User: The target is an ACT domain-containing protein from an Acidimicrobiaceae bacterium, and the binder is an 88-residue minibinder.

Target sequence: MGMGVHEHRRTLLPTPCAPSGNPPRFPTGQFCPTVRAHHPSPPSGLHNQTGGHALMSTLASDLVIELENKPGALARVATAISDAGVNIAAATCMGNGHTAELHILVPHSEPVYRALANTHGPSVTREREVVVVQAQDRPGELAELATRVSDAGVNLDLVYVATNSRVVLGSENIETLKEALDGFSL

Starting binder: SLTEEAVRQIREFLRFLRKMREFAKENNDPEALEFARRSMRVFLAVRERYFGIPEALIDEARRGLEAAKDMDELIEAIEDFEERVESS

Here is the predicted structure of the unmutated complex.
């Protein structure tokens, strides 16, 4: 019962299936007796050059926030950003002694600047370009990404996951990273 | 090297400052300079601890951040700091 993954994004399928044959009825409130039929996938194969996955690699900004490594510090930052109406699409945070380094992926950094300016504690100390890749949520996807990047001779210094099965990747050589991932088929 | 990494992080801080300057102009935000100054204090304190930057360069950057009257002067202080660290 603790499956509280509660996607509010409207779930996928309202349509009742209606074969009229008379298999057993199930007025039970159980999960649909047939798993939700997946929609037909979009037409396959309409890809730019190799697999259609190059459409999923974009440049974005990673905002780096230093905060105290204490209870409540992250909560204050997250609350300030939420109160400003900004959805954090991804985050990772690592403590190091007395401070913590928070990385967030946001659509626009400017509303975050104002929210944090009025918040005790946090400071923005870096903003850097990252590559965001659309992956599939299945075993081996990160390993395939990392292998592709390694084969291109690119070092990763930042990796975290975002909503909708995206992966955020940072490197000192962001142009080469993006090129290595363009056309990558996962 | 530690120096190369320090310079890269200074450049990433400059990216933030330059975006902050544009935001401040577009929104007529009088608090922008004080937020940027606070951020620079934290930026310097953390990098002083981990990168072995000479104390004199840190002290000069701190004097520059406290003396800056606007975002342009603050950015110039960080650009000077970048150059000094890269040359050190």
């Amino acid at each position: 019962m603790g499956m509280g993954v509660h996607e509010h994004r409207r779930t996928l399928l309202p349509t009742p299936c209606a074969p009229s044959g008379n298999p057993p009825r199930f007025p039970t409130g159980q999960f649909c007796p047939t798993v939700r039929a997946h929609h037909p996938s979009p037409p396959s194969g309409l890809h730019n050059q190799t697999g259609g996955h190059a459409l999923m690699s974009t440049l974005a900004s990673d905002l780096v926030i230093e905060l105290e490594n204490k209870p409540g510090a992250l909560a204050r930052v997250a609350t300030a950003i939420s109160d400003a109406g900004v959805n954090i699409a991804a985050a990772t945070c690592m403590g190091n002694g007395h401070t913590a380094e928070l990385h967030i992926l946001v659509p626009h950094s400017e509303p975050v600047y104002r929210a944090l300016a009025n918040t005790h504690g946090p400071s923005v100390t870096r903003e850097r370009e990252v590559v965001v890749v659309q992956a599939q949520d299945r075993p081996g996807e990160l390993a395939e990404l990392a292998t592709r990047v390694s084969d291109a001779g690119v070092n990763l210094d930042l990796v975290y996951v975002a909503t909708n099965s995206r992966v955020v990747l940072g490197s000192e050589n962001i142009e080469t990273l993006k090129e290595a991932l363009d056309g990558f088929s996962l | 090297s530690l120096t190369e990494e320090a310079v890269r992080q200074i450049r990433e801080f400059l990216r933030f400052l330059r975006k902050m300057r544009e935001f401040a102009k577009e929104n007529n935000d009088p608090e922008a300079l004080e937020f940027a100054r606070r951020s620079m204090r934290v930026f310097l304190a953390v990098r002083e601890r981990y990168f072995g930057i000479p104390e004199a360069l840190i002290d000069e950057a701190r004097r520059g951040l406290e003396a800056a009257k606007d975002m342009d002067e603050l950015i110039e202080a960080i650009e000077d700091f970048e150059e000094r660290v890269e040359s050190s």

Where do they meet?

Advisor: The site centres on a target helix bearing Y113, R114 and A117 and a strand running from S123 to E129, with loop residue E172 nearby. The binder covers it with helices 1 and 2. All structures and binding outcomes here are computed, not measured.

User: What does F16W/F43L do to the binder?

Advisor: Computed binding goes down sharply. Originally, F16 in helix 1 rests against target Y113 and V124, and F43 in helix 2 against T125. The mutant cannot be placed reliably, so its contacts are unknown. Tryptophan may be too bulky, or leucine too small. The starting design remains the baseline.

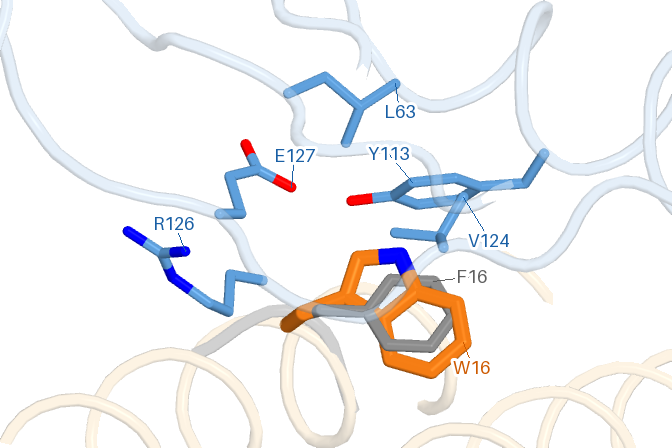
F16W is overlaid on the baseline pose near target Y113 and V124, with the old side chain gray, the new one orange and target residues blue. These views use one predicted model apiece and draw its polar contacts as dashes; some don't hold up in repeat predictions, and the text doesn't count them.

User: What about F23E/R47K?

Advisor: It comes out far behind in the prediction. Binder F23, in helix 1, lies against target E110 and R114, while loop residue R47 sits near the similarly charged R126. No dependable pose emerges. Glutamate removes a ring and might repel E110, but its effect cannot be separated from the lysine's.

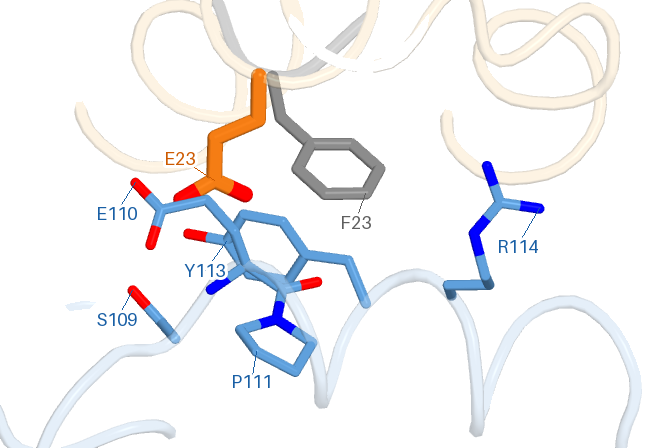
F23E is superimposed on the baseline pose beside target E110, Y113 and R114.

User: And F23K/F35L?

Advisor: This is a much poorer predicted binder, with no clear placement. Besides replacing F23, it shrinks F35 in helix 2, which covers target Y113, L116, A117 and V124. Leucine may fill that hydrophobic patch less well, though either mutation could be responsible.

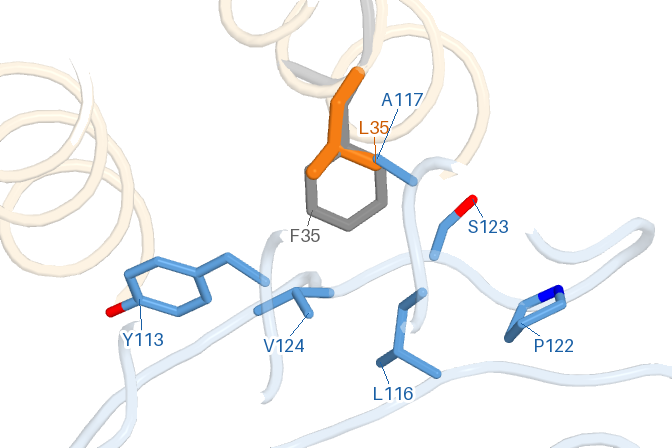
F35L is laid onto the baseline pose among target Y113, L116, A117 and V124.

User: How does F13D/D29W fare?

Advisor: The modelled interface deteriorates badly. In helix 1, F13 touches target T125, whereas aspartate finds no lasting partner. Binder loop residue D29 trades its salt bridge with R114 for tryptophan packing against Y113, R114 and A117. The binder shifts, and its E12 loses a backbone hydrogen bond to target E127. The added packing apparently cannot repay these losses.

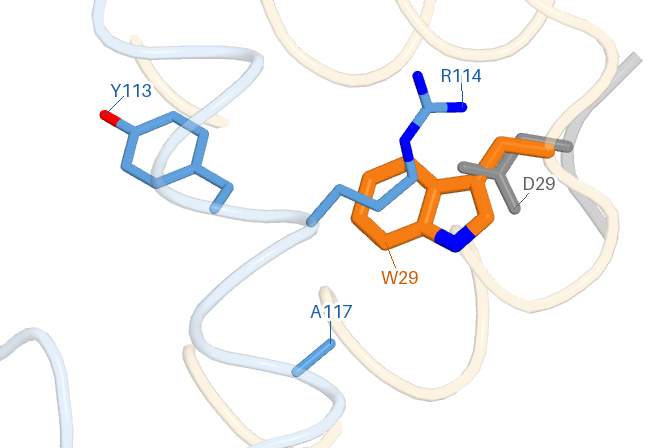
D29W appears beside target Y113, R114 and A117, with the old binder laid onto the new pose.

User: What happens with M20Y/F35Y?

Advisor: Computed binding is about level, and the baseline stays. Tyrosine at 20, in helix 1, leans on target Y113 as methionine does. At 35, hydrophobic packing gives way to a hydrogen bond with the V124 backbone. Binder K19 gains a hydrogen bond to S109 and F43 reaches R126, but R38 loses its bonds to the target backbone. These changes may cancel out.

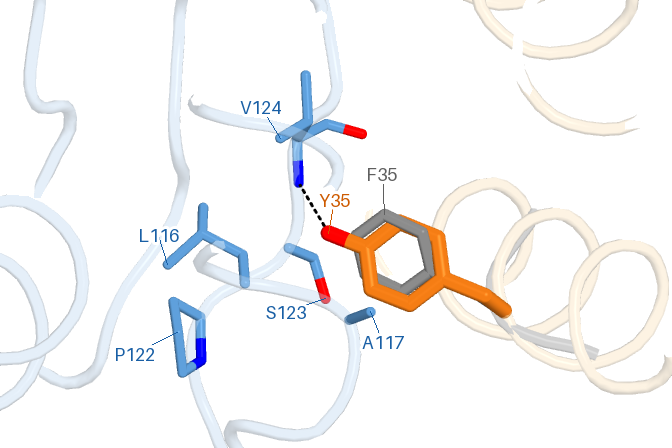
F35Y is shown near target L116, A117 and V124, with the old binder fitted to the new pose.

User: And R38Q/F43Y?

Advisor: The mutant falls far behind in the prediction, and its position is uncertain. In the baseline, R38 in helix 2 hydrogen-bonds to the backbone of target L116, T119 and P122. Glutamine is shorter and neutral, while tyrosine adds a hydroxyl where F43 meets T125. The previous mutant loses those R38 bonds at no net cost, so their loss may not be the whole explanation.

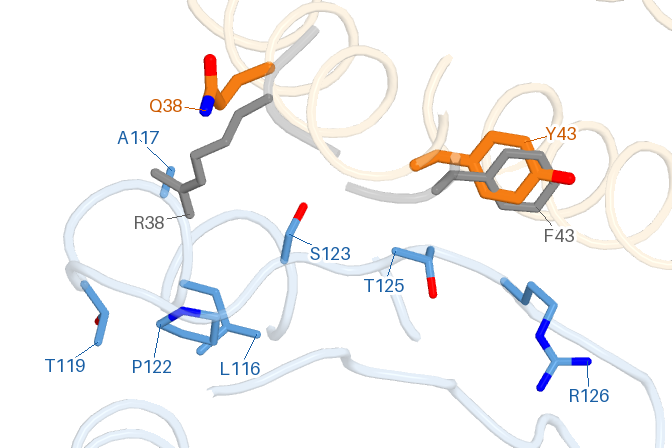
R38Q/F43Y is shown with target L116, T119, P122 and T125.

User: What does F16Y/V42L give?

Advisor: A far poorer predicted binder, without a trustworthy pose. Binder V42, in helix 2, fits against target E66, S123 and T125, and leucine changes its shape. Tyrosine at 16 may bury an unpaired hydroxyl by Y113 and V124. Both replacements of F16 are larger, hinting at a tight fit, but neither is tested alone.

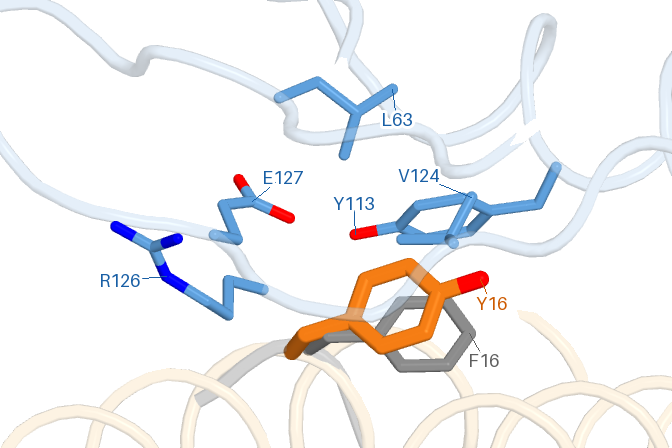
F16Y is overlaid on the baseline pose near target L63, Y113 and V124.

User: How about M20F/V42K?

Advisor: The modelled interface improves, and this becomes the baseline. Binder F20 keeps methionine's contact with target Y113, now through a rigid ring. K42 retains valine's contacts with target E66, S123 and T125, and its long side chain adds a hydrogen bond to the G121 backbone. Binder F16 gains contact with R126, while F35 leaves V124 and R38 loses its bonds to T119 and P122. Either mutation could supply the gain.

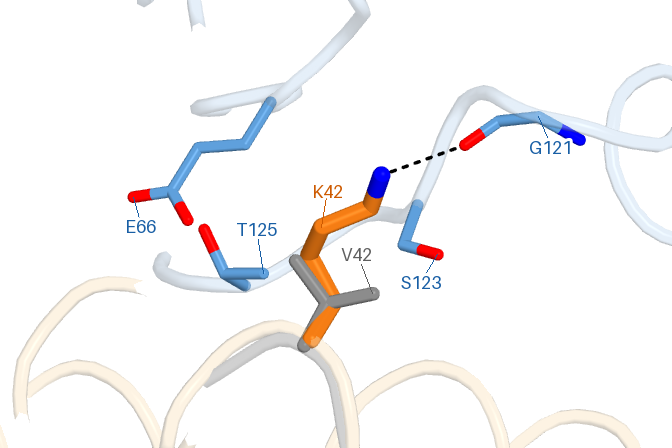
V42K is shown among target E66, G121, S123 and T125.

User: What follows from R8H/S39L?

Advisor: Computed binding drops steeply, leaving no reliable arrangement. In this baseline, R8 in helix 1 forms a salt bridge with target D157 and touches E172, while S39 in helix 2 hydrogen-bonds to the V124 backbone. Histidine is shorter than arginine and mostly uncharged. Leucine lacks serine's hydroxyl and may crowd the strand.

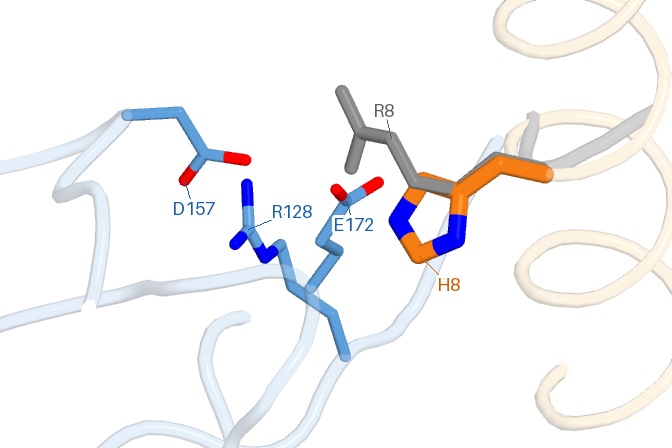
R8H is placed on the baseline pose near target R128, D157 and E172.

User: And E12D/F20Q?

Advisor: The modelled interface deteriorates severely, and the new contacts cannot be assigned. Binder E12, in helix 1, forms salt bridges with target R126 and R128, and its backbone bonds to that of E127. Aspartate keeps the charge but may lack the reach. Glutamine at 20 probably offers target Y113 a poorer packing surface.

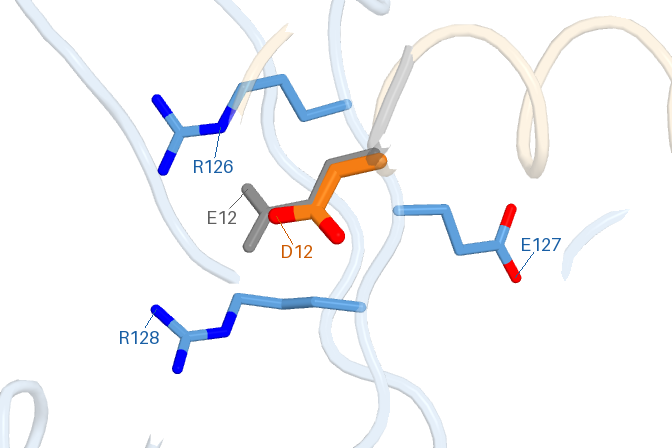
E12D is superimposed on the baseline pose beside target R126, E127 and R128.

User: What about K19V/R47K?

Advisor: It comes out far behind in the prediction, with its placement unresolved. Binder K19, in helix 1, pairs with target E127 and hydrogen-bonds to S109, and valine's side chain can do neither. R47 has a salt bridge to target E66 in this baseline. R47K also features in an earlier large decline, so it cannot be assumed harmless.

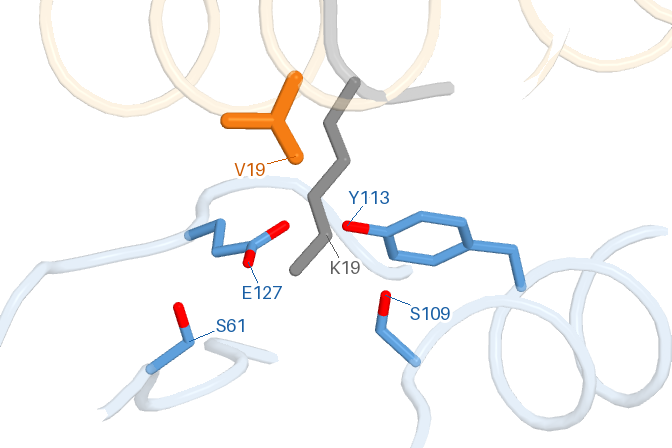
K19V is shown with target S61, S109, Y113 and E127.

User: How does E5R/N27D do?

Advisor: Computed binding goes up, making this the new baseline. Neither helix 1 position has a steady target partner beforehand. Now R5 forms a salt bridge with target E172, and D27 with R114. Matching charges at both ends of the helix plausibly explains the gain, though their shares are unknown. Binder F20 also reaches A117, while E12 loses its bridge to R128 and K42 its bond to G121.

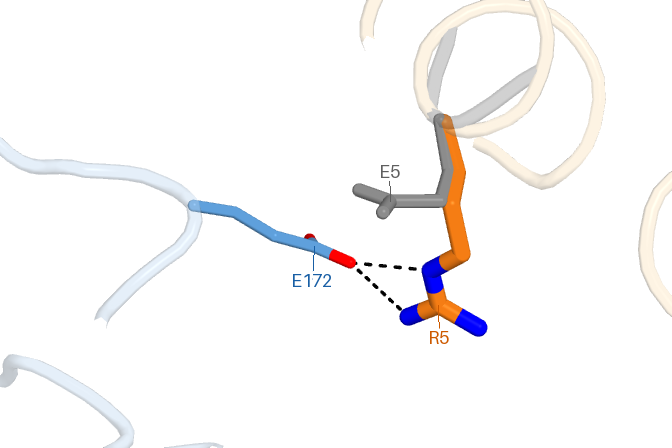
E5R appears beside target E172, with the old binder laid onto the new pose.

User: And R8Q/R41L?

Advisor: This is a much poorer predicted binder. Binder R8 forms a salt bridge with target E172, but neutral glutamine makes no persistent contact. The hydrogen bonds from binder E12 to E127 and K19 to S109 also disappear. Position 41, in helix 2, has no steady partner either way, so R8Q is the likelier cause, although an indirect effect of leucine remains possible.

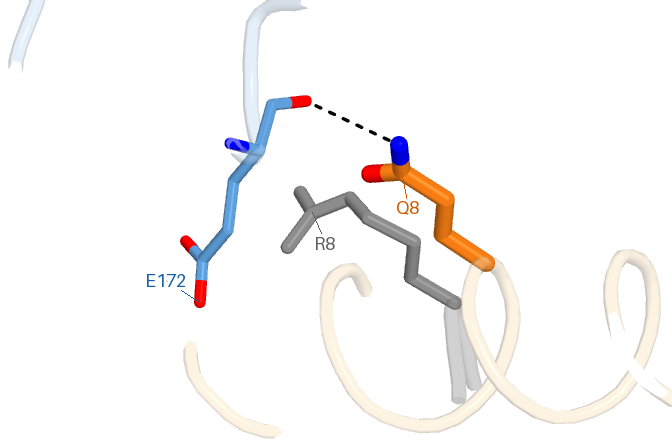
R8Q is shown near target E172.

User: What does R15K/R38P do?

Advisor: Computed binding goes far down, and no convincing pose remains. Binder R15, in helix 1, lies against target E127, which lysine may reach less easily. R38 bonds to the backbone of T119 and P122 in this baseline. Proline cannot donate those hydrogen bonds and may also distort helix 2.

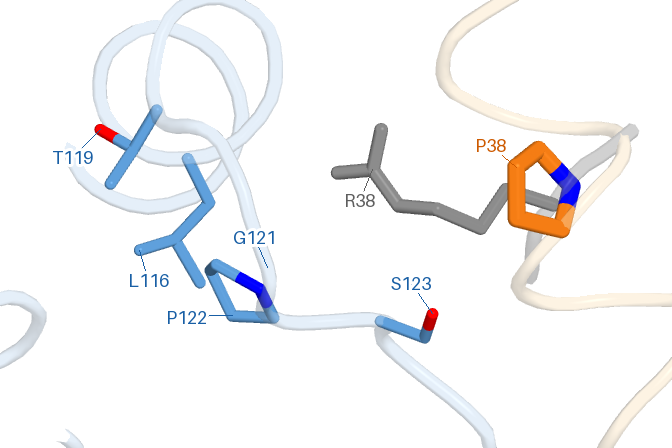
R38P is overlaid on the baseline pose near target T119, G121 and P122.

User: What about F23L/F43M?

Advisor: The modelled interface deteriorates greatly. Binder L23 still meets target E110, Y113 and R114, but M43 only grazes T125, whereas F43 covers T125 and R126. That points toward lost packing at 43, though the smaller surface of leucine may also matter.

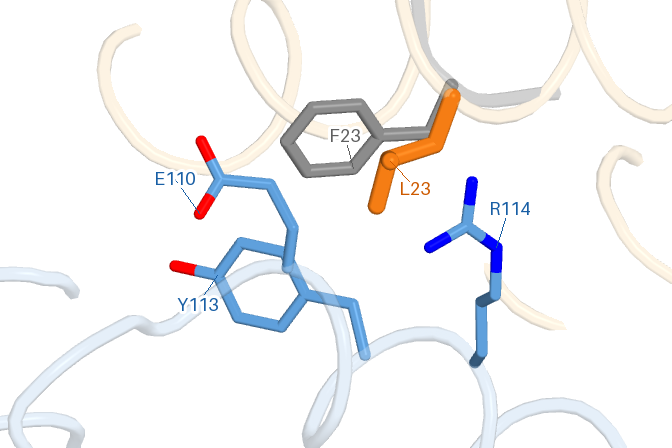
F23L is shown against target E110, Y113 and R114.

User: Which design is best overall?

Advisor: The one carrying E5R/M20F/N27D/V42K. It is a far better predicted binder than the start, and its interface is modelled with confidence.

Final binder: SLTERAVRQIREFLRFLRKFREFAKEDNDPEALEFARRSMRKFLAVRERYFGIPEALIDEARRGLEAAKDMDELIEAIEDFEERVESS

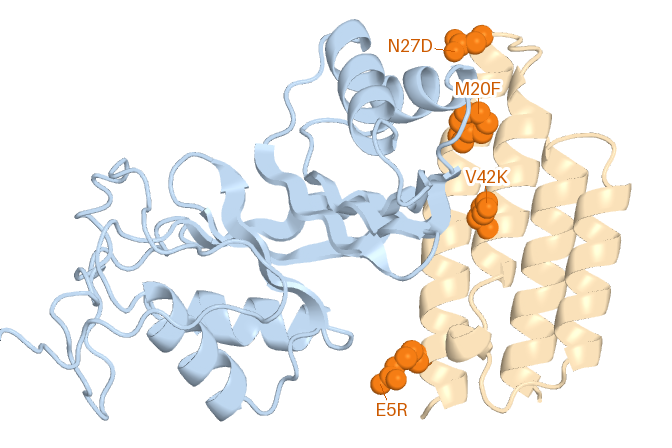
The final complex shows the target in pale blue and the binder in pale orange, with the E5R/M20F/N27D/V42K side chains as orange spheres.

User: What does this target want from a binder?

Advisor: The predictions favor an aromatic centre: binder F16, F20, F23 and F35 over the patch around target Y113, A117 and V124, with F13 and F43 against T125. Around it, they favor matched charges: binder R5 and R8 with E172, E12 with R126, K19 with E127, and D27 with R114. In helix 2, R38 and the small S39 bond to the target backbone, and K42 rests on S123.

They disfavor shrinking or charging the phenylalanines, enlarging F16 or S39, shortening the charged contacts, and putting proline in helix 2. Tyrosines at 20 and 35 are tolerated together. Because every mutant carries paired mutations, each single-position preference remains an inference.